Nanobody design against a bacterial SinR family protein

Target sequence: MAVYVIGYDLDKPGQDYSSLIAEIKGLGSWWHCLDSTWIINTQLTATEVRDALKAKMDANDKLLVAAVGAPGAWSGFDKNCSDWLLKNLH

Starting nanobody, numbered sequentially: QWQLVESGGGLVQAGGSLRLSCTASGFTDIILGMGWYRQTAGNEREWVAFILYSGRAFYADSVKGRFTISRDNAKNTVYLQMNSLKPEDTAVYYCAANSEEQRDLSWGQGTPVTVSS

Folding the sequences together gives this model.
């Protein structure tokens, strides 16, 4: 299992990105408690995550997939969001 | 809460094949990721294969080239075709899935597979 932060910039506002969101959620356990930041816990490598998500993006879109872990710190989240981080972010 | 029901396990000789099935029922949203894990006594569950809603599939190194995962989205069913089976493939095989509303994987009860030499 590995934990990744996922960040992206989508070049064409107004396009339907629901398939990208479905792909992110489908990769494993997920966290989306910030508007533009996802964290996932998955069995896949960073390269496999990138390739899966890239397939749902346009050539001009930007994508980052990076492994993350402890130490971490956060503020302002509700219990559900905080509990996920405590469980998954080692 | 929805259920995952595995079938297709059994006893097979080394070099043989089995096809596992797992159907999700009782759900109210789209099943996104589906996969297979396996477990031997005294060990942690080992990931085997995973397939996204899009049909994009991923495999553990130990099964690449021998196992094929596929899905039927209309039936909410995932399949594992296991070819060229080895005694080390002997385990209880568990189906796992998540949905659009559930952030964590749900698990089936498991189907035992025994590969004799």
């Amino acid at each position: 299992m590995a934990v990744y932060v996922i960040g992206y910039d989508l070049d064409k506002p107004g396009q339907d990105y629901s398939s990208l969101i479905a792909e992110i959620k489908g990769l494993g356990s997920w966290w989306h408690c910030l508007d533009s930041t996802w964290i996932i816990n998955t069995q896949l490598t960073a390269t496999e995550v990138r390739d899966a998500l890239k397939a749902k993006m346009d050539a001009n879109d930007k994508l980052l997939v990076a492994a993350v872990g402890a130490p971490g710190a956060w503020s302002g989240f509700d219990k559900n969001c905080s509990d996920w981080l405590l469980k998954n972010l080692h | 809460q929805w259920q995952l029901v595995e079938s297709g396990g059994g006893l097979v000789q080394a070099g043989g094949s089995l096809r596992l099935s797992c159907t999700a029922s009782g759900f109210t949203d789209i099943i996104l990721g589906m996969g297979w894990y396996r477990q031997t006594a005294g060990n942690e569950r080992e990931w085997v294969a995973f397939i996204l809603y899009s049909g994009r599939a991923f495999y553990a190194d130990s099964v690449k080239g021998r196992f094929t995962i596929s899905r039927d989205n209309a039936k909410n069913t995932v399949y594992l075709q296991m070819n060229s089976l080895k005694p080390e493939d002997t385990a209880v095989y568990y189906c796992a899935a998540n949905s659009e509303e559930q952030r964590d994987l749900s698990w089936g009860q498991g189907t035992p597979v025994t590969v004799s030499s």

All structures and binding changes described here are computational predictions, not experimental observations.

1. Leu32Val, in the binder's CDR1, improved predicted binding. Leucine had rested against target Ala22 and Lys25; valine kept those contacts and added Gly26, suggesting that a shorter side chain fitted this helix better. Binder Arg103 also gained hydrogen bonds to target Asn80. This variant became the parent sequence.

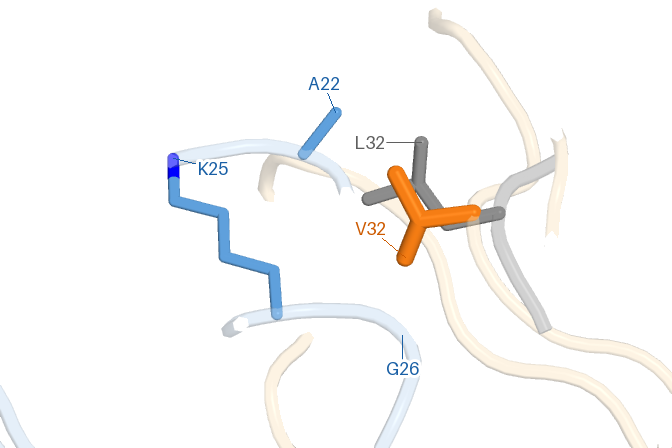
Leu32Val, with the old side chain gray, the new one orange, and target Ala22, Lys25 and Gly26 blue. Here and below, any dashes link polar atoms that lie close in one sampled model; the discussion ignores those that don't recur across predictions.

2. Ser54Asp in CDR2 and Glu100Gln in CDR3 together greatly reduced predicted binding. Serine had hydrogen-bonded to target Glu23, whereas aspartate placed a like charge beside it, probably a cost despite a new salt bridge with target Lys56. Position 100 kept its backbone hydrogen bond to target Lys25, but binder Arg103 lost its bond to the target's Asn80 backbone.

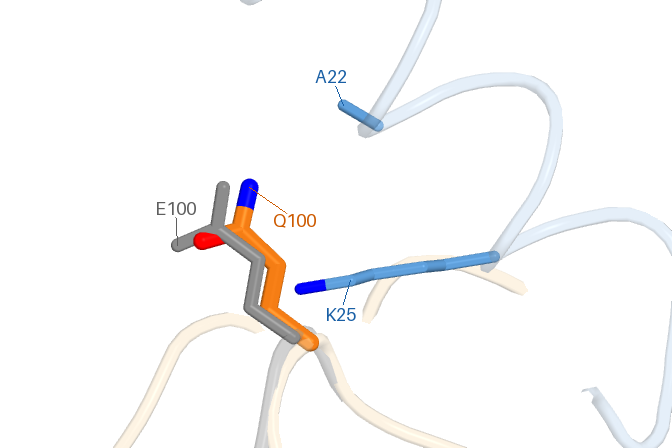
Glu100Gln with target Ala22 and Lys25.

3. Arg103Gln, in CDR3, was expected to give a weaker binder. Glutamine preserved the contacts with target Ser29, Trp30 and Trp84 but not the hydrogen bonds to Asn80. An added bond to the Trp30 backbone and a salt bridge between binder Asp104 and target Lys87 apparently did not compensate.

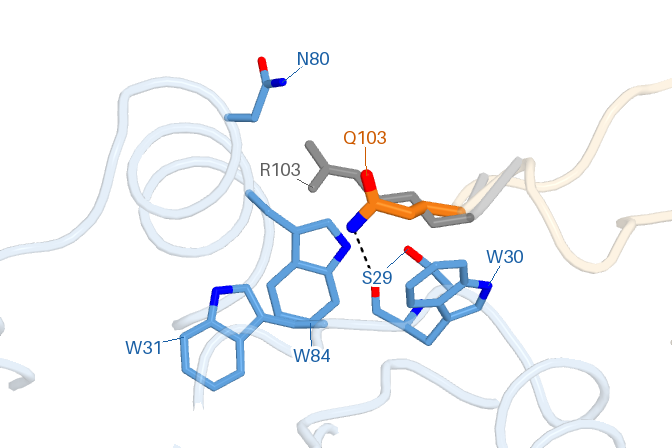
Arg103Gln with target Ser29, Trp30, Trp31, Asn80 and Trp84.

4. The reversion Val32Leu, paired with Arg56Thr in CDR2, reduced predicted binding. Leucine touched the same target residues as valine, while threonine gave up arginine's contact with target Ala52. Hydrogen bonds from binder Ser54 to target Glu23 and from binder Arg103 to target Asn80 also disappeared. Either mutation could have contributed.

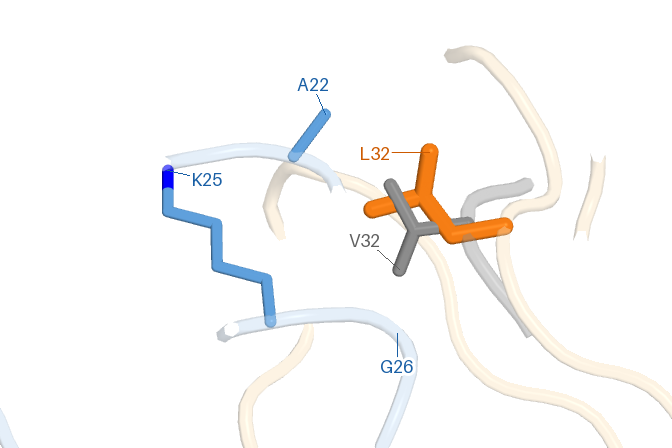
Val32Leu with target Ala22, Lys25 and Gly26.

5. Glu101Arg left predicted binding essentially unchanged. Both side chains only grazed target Trp30, which probably explains why this CDR3 position tolerated a charge reversal. The mutation was not carried forward.

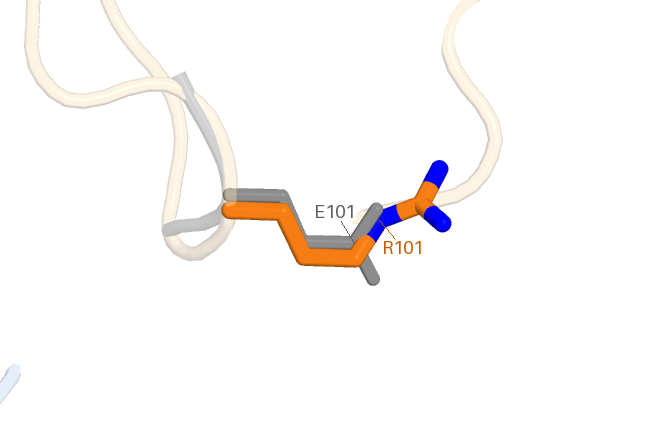
Glu101Arg, with no target residue near enough to be drawn.

6. With Phe58Tyr in CDR2, predicted binding was reduced. Both rings lay against target Leu44 and Glu48, so the contacts did not explain the cost of the added hydroxyl.

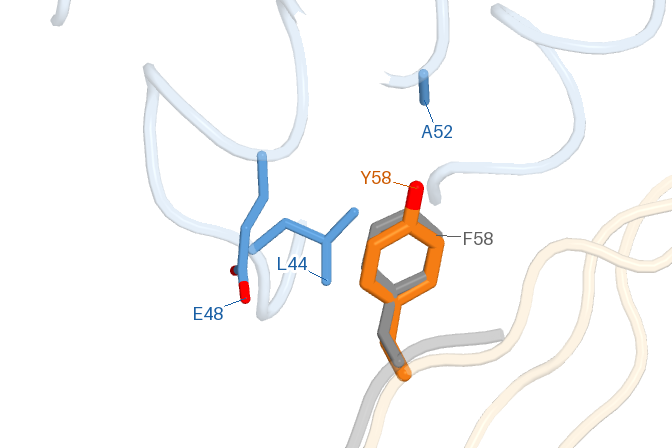
Phe58Tyr with target Leu44, Glu48 and Ala52.

7. The CDR3 variant combining Asn98Gln and Arg103Ile was expected to be a much weaker binder. Asparagine had hydrogen-bonded to the target backbone at Lys25 and Gly28, but glutamine, one methylene longer, only skimmed that region. Isoleucine retained contacts with target Ser29, Trp30 and Trp84 but had no polar side chain for Asn80. These losses plausibly outweighed a new salt bridge from binder Asp104 to target Lys87.

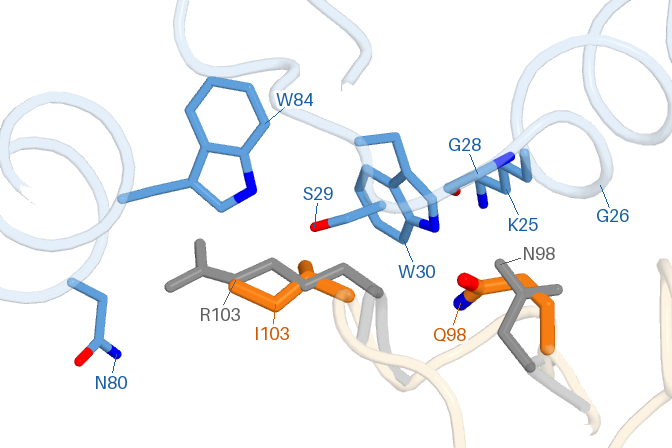
Asn98Gln and Arg103Ile with target Lys25, Gly28, Trp30, Asn80 and Trp84.

8. Ser99Thr with Asp104Ile, both in CDR3, sharply reduced predicted binding. Position 99 remained at the fringe of target Trp30, while isoleucine could not replace aspartate's hydrogen bond to target Ser29. Neighbouring binder Arg103 also lost its hydrogen bonds to target Trp30 and Asn80, suggesting a wider disturbance of the loop.

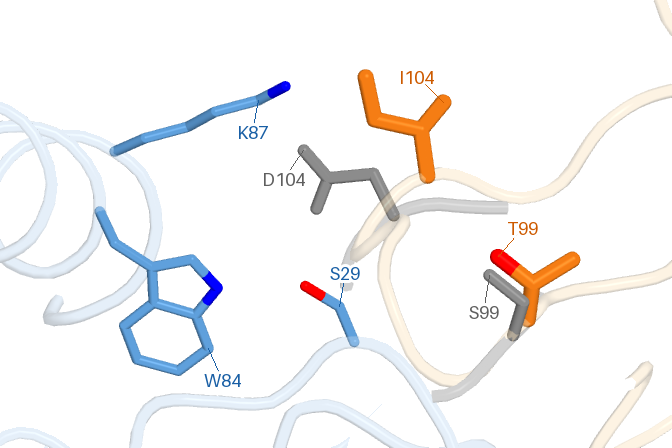
Ser99Thr and Asp104Ile with target Ser29, Trp84 and Lys87.

9. Ser54Thr greatly reduced predicted binding. The hydrogen bond to target Glu23 survived, so the local contacts offered no explanation, although the extra methyl group may have been hard to accommodate. Elsewhere, binder Phe58 gained contact with target Leu27, and binder Arg103 lost its backbone pairing with target Trp30.

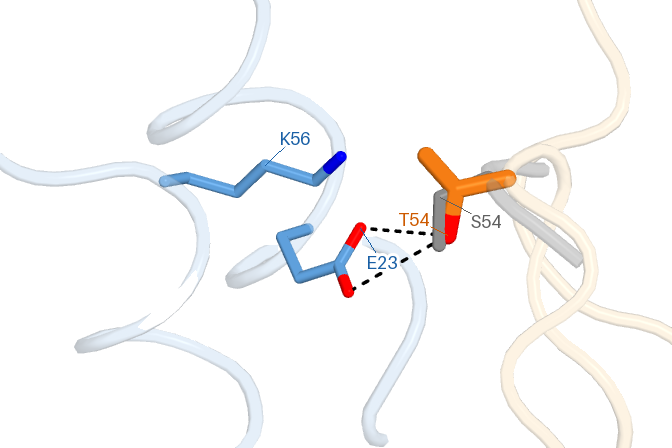
Ser54Thr with target Glu23 and Lys56.

10. The Arg103Lys variant was expected to bind more weakly. Lysine still leaned against target Trp30, but the hydrogen bonds to Ser29, Trp30 and Asn80 were gone, as was the Trp84 contact. Positive charge alone seemed insufficient to reproduce arginine's interactions.

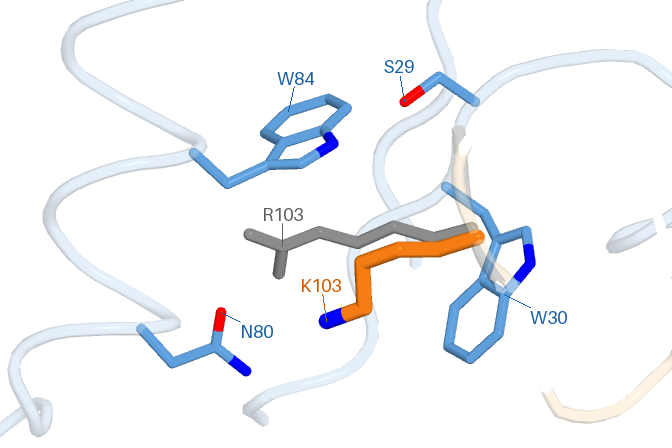
Arg103Lys with target Ser29, Trp30, Asn80 and Trp84.

11. Phe58Val reduced predicted binding. Valine still reached target Leu44 and Glu48, but binder Trp47 and Phe50 lost contact with target Leu44 and Gly26, respectively, and binder Arg103 lost its bond to the target's Asn80 backbone. The phenyl ring may have helped to position the nearby aromatic side chains.

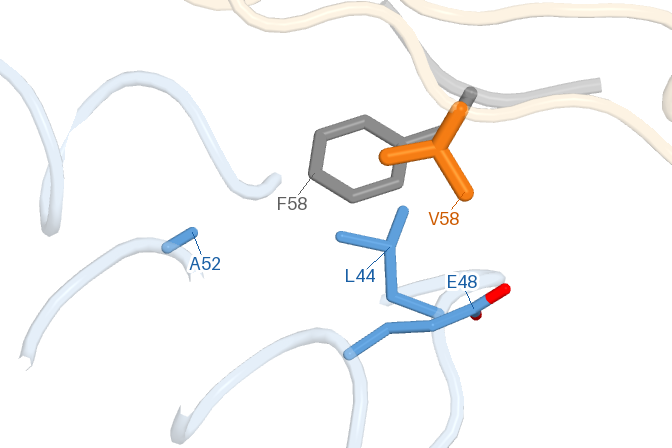
Phe58Val with target Leu44, Glu48 and Ala52.

12. With Phe58Trp, a far weaker binder was expected. Phenylalanine had sat against target Leu44 and Glu48, but this variant could not be placed reliably on the target, leaving its contacts unknown. Together with the tyrosine and valine results, this suggested a site closely matched to phenylalanine's size and nonpolar ring.

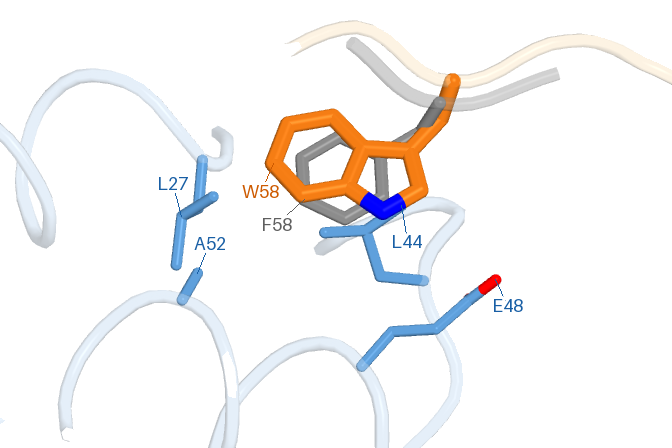
Phe58Trp with target Leu27, Leu44, Glu48 and Ala52.

13. Asn98Arg improved predicted binding. Where asparagine had bonded to the target backbone at Lys25 and Gly28, arginine bonded at Gly26 and Gly28 and lay against Gly28. The end of a helix exposes backbone carbonyls, which may have suited arginine's positively charged hydrogen-bond donors. Binder Phe58 gained contact with target Leu27, while binder Arg103 lost its backbone pairing with target Trp30. The mutation joined Leu32Val in the parent sequence.

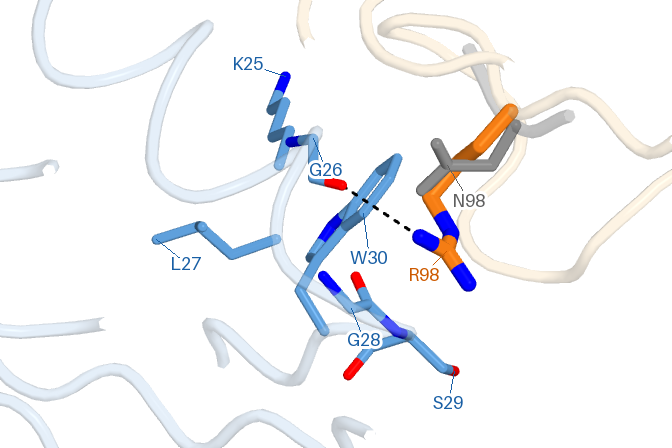
Asn98Arg with the target stretch from Lys25 to Trp30.

14. Arg98Ser and Ser99Leu together reduced predicted binding by a large margin. Serine touched target Gly26 but made none of arginine's hydrogen bonds, a likely cause given that position 99 still only brushed target Trp30. Binder Phe58 also lost contact with target Leu27, although binder Gln102 gained a backbone hydrogen bond to target Trp30.

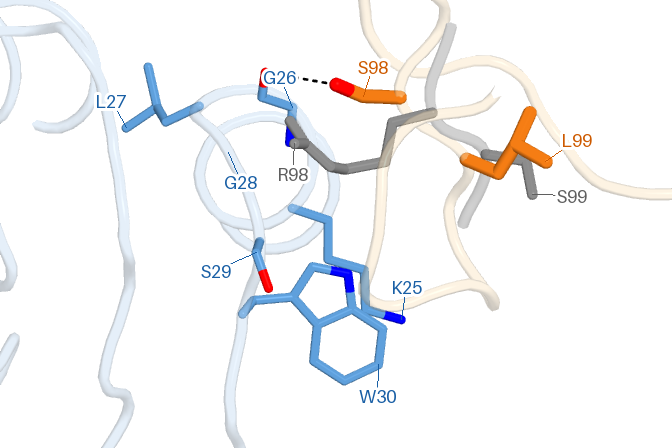
Arg98Ser and Ser99Leu with target residues Lys25 to Trp30.

15. Ser54Arg was expected to weaken binding. Arginine exchanged the hydrogen bond to target Glu23 for one to Ser19, and pressed against Ser19 and Lys56. Losing the Glu23 bond and bringing a positive charge near Lys56 may both have been costly.

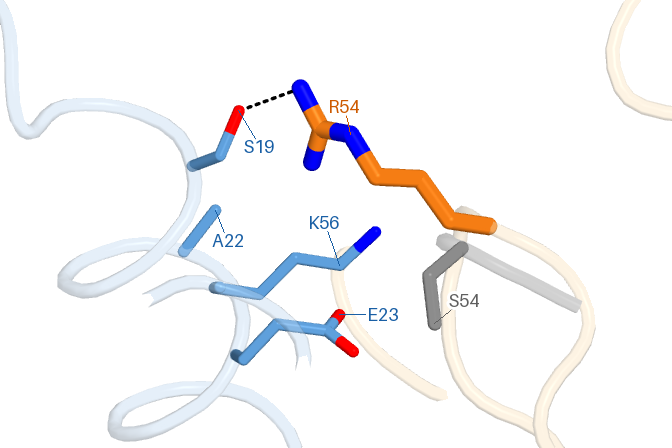
Ser54Arg with target Ser19, Ala22, Glu23 and Lys56.

16. Leu52His in CDR2, combined with Glu101Val, greatly reduced predicted binding, and no dependable model of the complex emerged. Leucine had covered target Glu23, Gly26 and Leu27, whereas binder position 101 was peripheral and had tolerated arginine. The more polar histidine was therefore the likelier cause, though it was not tested alone.

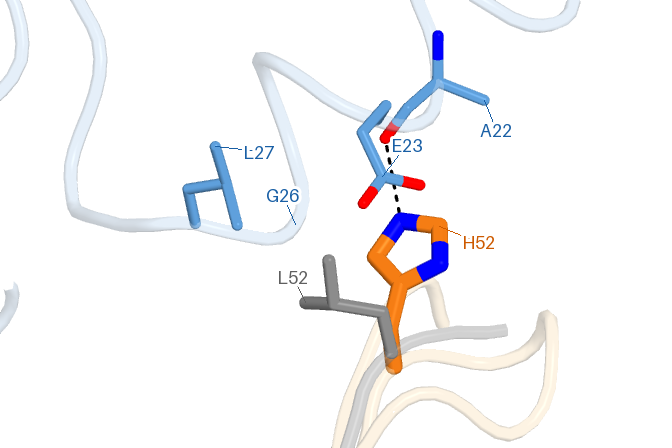
Leu52His with target Ala22, Glu23, Gly26 and Leu27.

17. Gly33Ser in CDR1, together with Arg103Pro, improved predicted binding. Glycine had scarcely reached target Gly26; serine nestled against it and hydrogen-bonded to its backbone. Proline rested on target Ser29 and Trp30, giving up arginine's hydrogen bonds and Trp84 contact. Binder Phe50 gained contacts with target Leu27 and Leu44, while binder Trp47 lost Leu44. The bonds from binder Arg98 to target Gly26 and from binder Asp104 to target Ser29 were also lost. Serine's new bond or a loop stiffened by proline might explain the gain, but neither mutation was isolated. Both were kept.

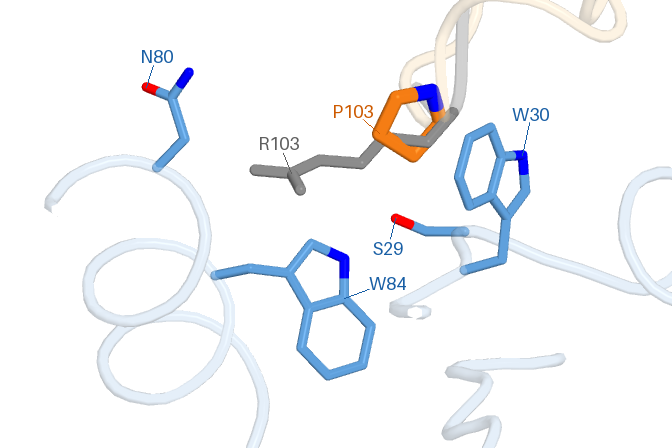
Arg103Pro with target Ser29, Trp30, Asn80 and Trp84.

The best design carried Leu32Val, Gly33Ser, Asn98Arg and Arg103Pro. It had a confidently modelled interface and was expected to be a much stronger binder than the starting nanobody.

Final sequence: QWQLVESGGGLVQAGGSLRLSCTASGFTDIIVSMGWYRQTAGNEREWVAFILYSGRAFYADSVKGRFTISRDNAKNTVYLQMNSLKPEDTAVYYCAARSEEQPDLSWGQGTPVTVSS

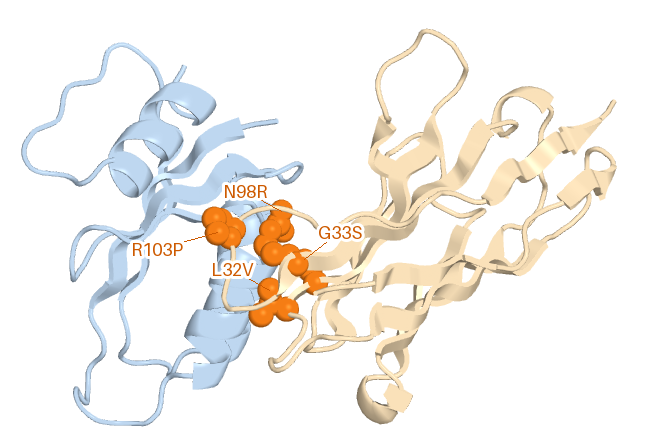
The final complex, with the target pale blue, the binder pale orange and the mutated side chains as orange spheres.

Overall, the predictions favored a binder that covered the target helix from Ala22 to Leu27 and donated hydrogen bonds to the backbone at its end. On the binder, this meant compact, nonpolar Val32, hydrophobic Leu52, and the donors Ser33 and Arg98. Position 54 did best with a small serine facing target Glu23, and position 58 with phenylalanine, which joined binder Phe50 against target Leu27 and Leu44. At binder position 103, beside target Ser29 and Trp30, arginine was preferred to glutamine or lysine, yet its bonds to target Asn80 were dispensable when Pro103 came with Ser33. That pair is best kept together.

The predictions argued against larger or charged residues at binder position 54 and against tyrosine, valine or tryptophan at 58. With less certainty, because the mutations came in pairs, they also disfavored histidine at 52, threonine at 56, glutamine or serine at 98, and isoleucine at 103 or 104.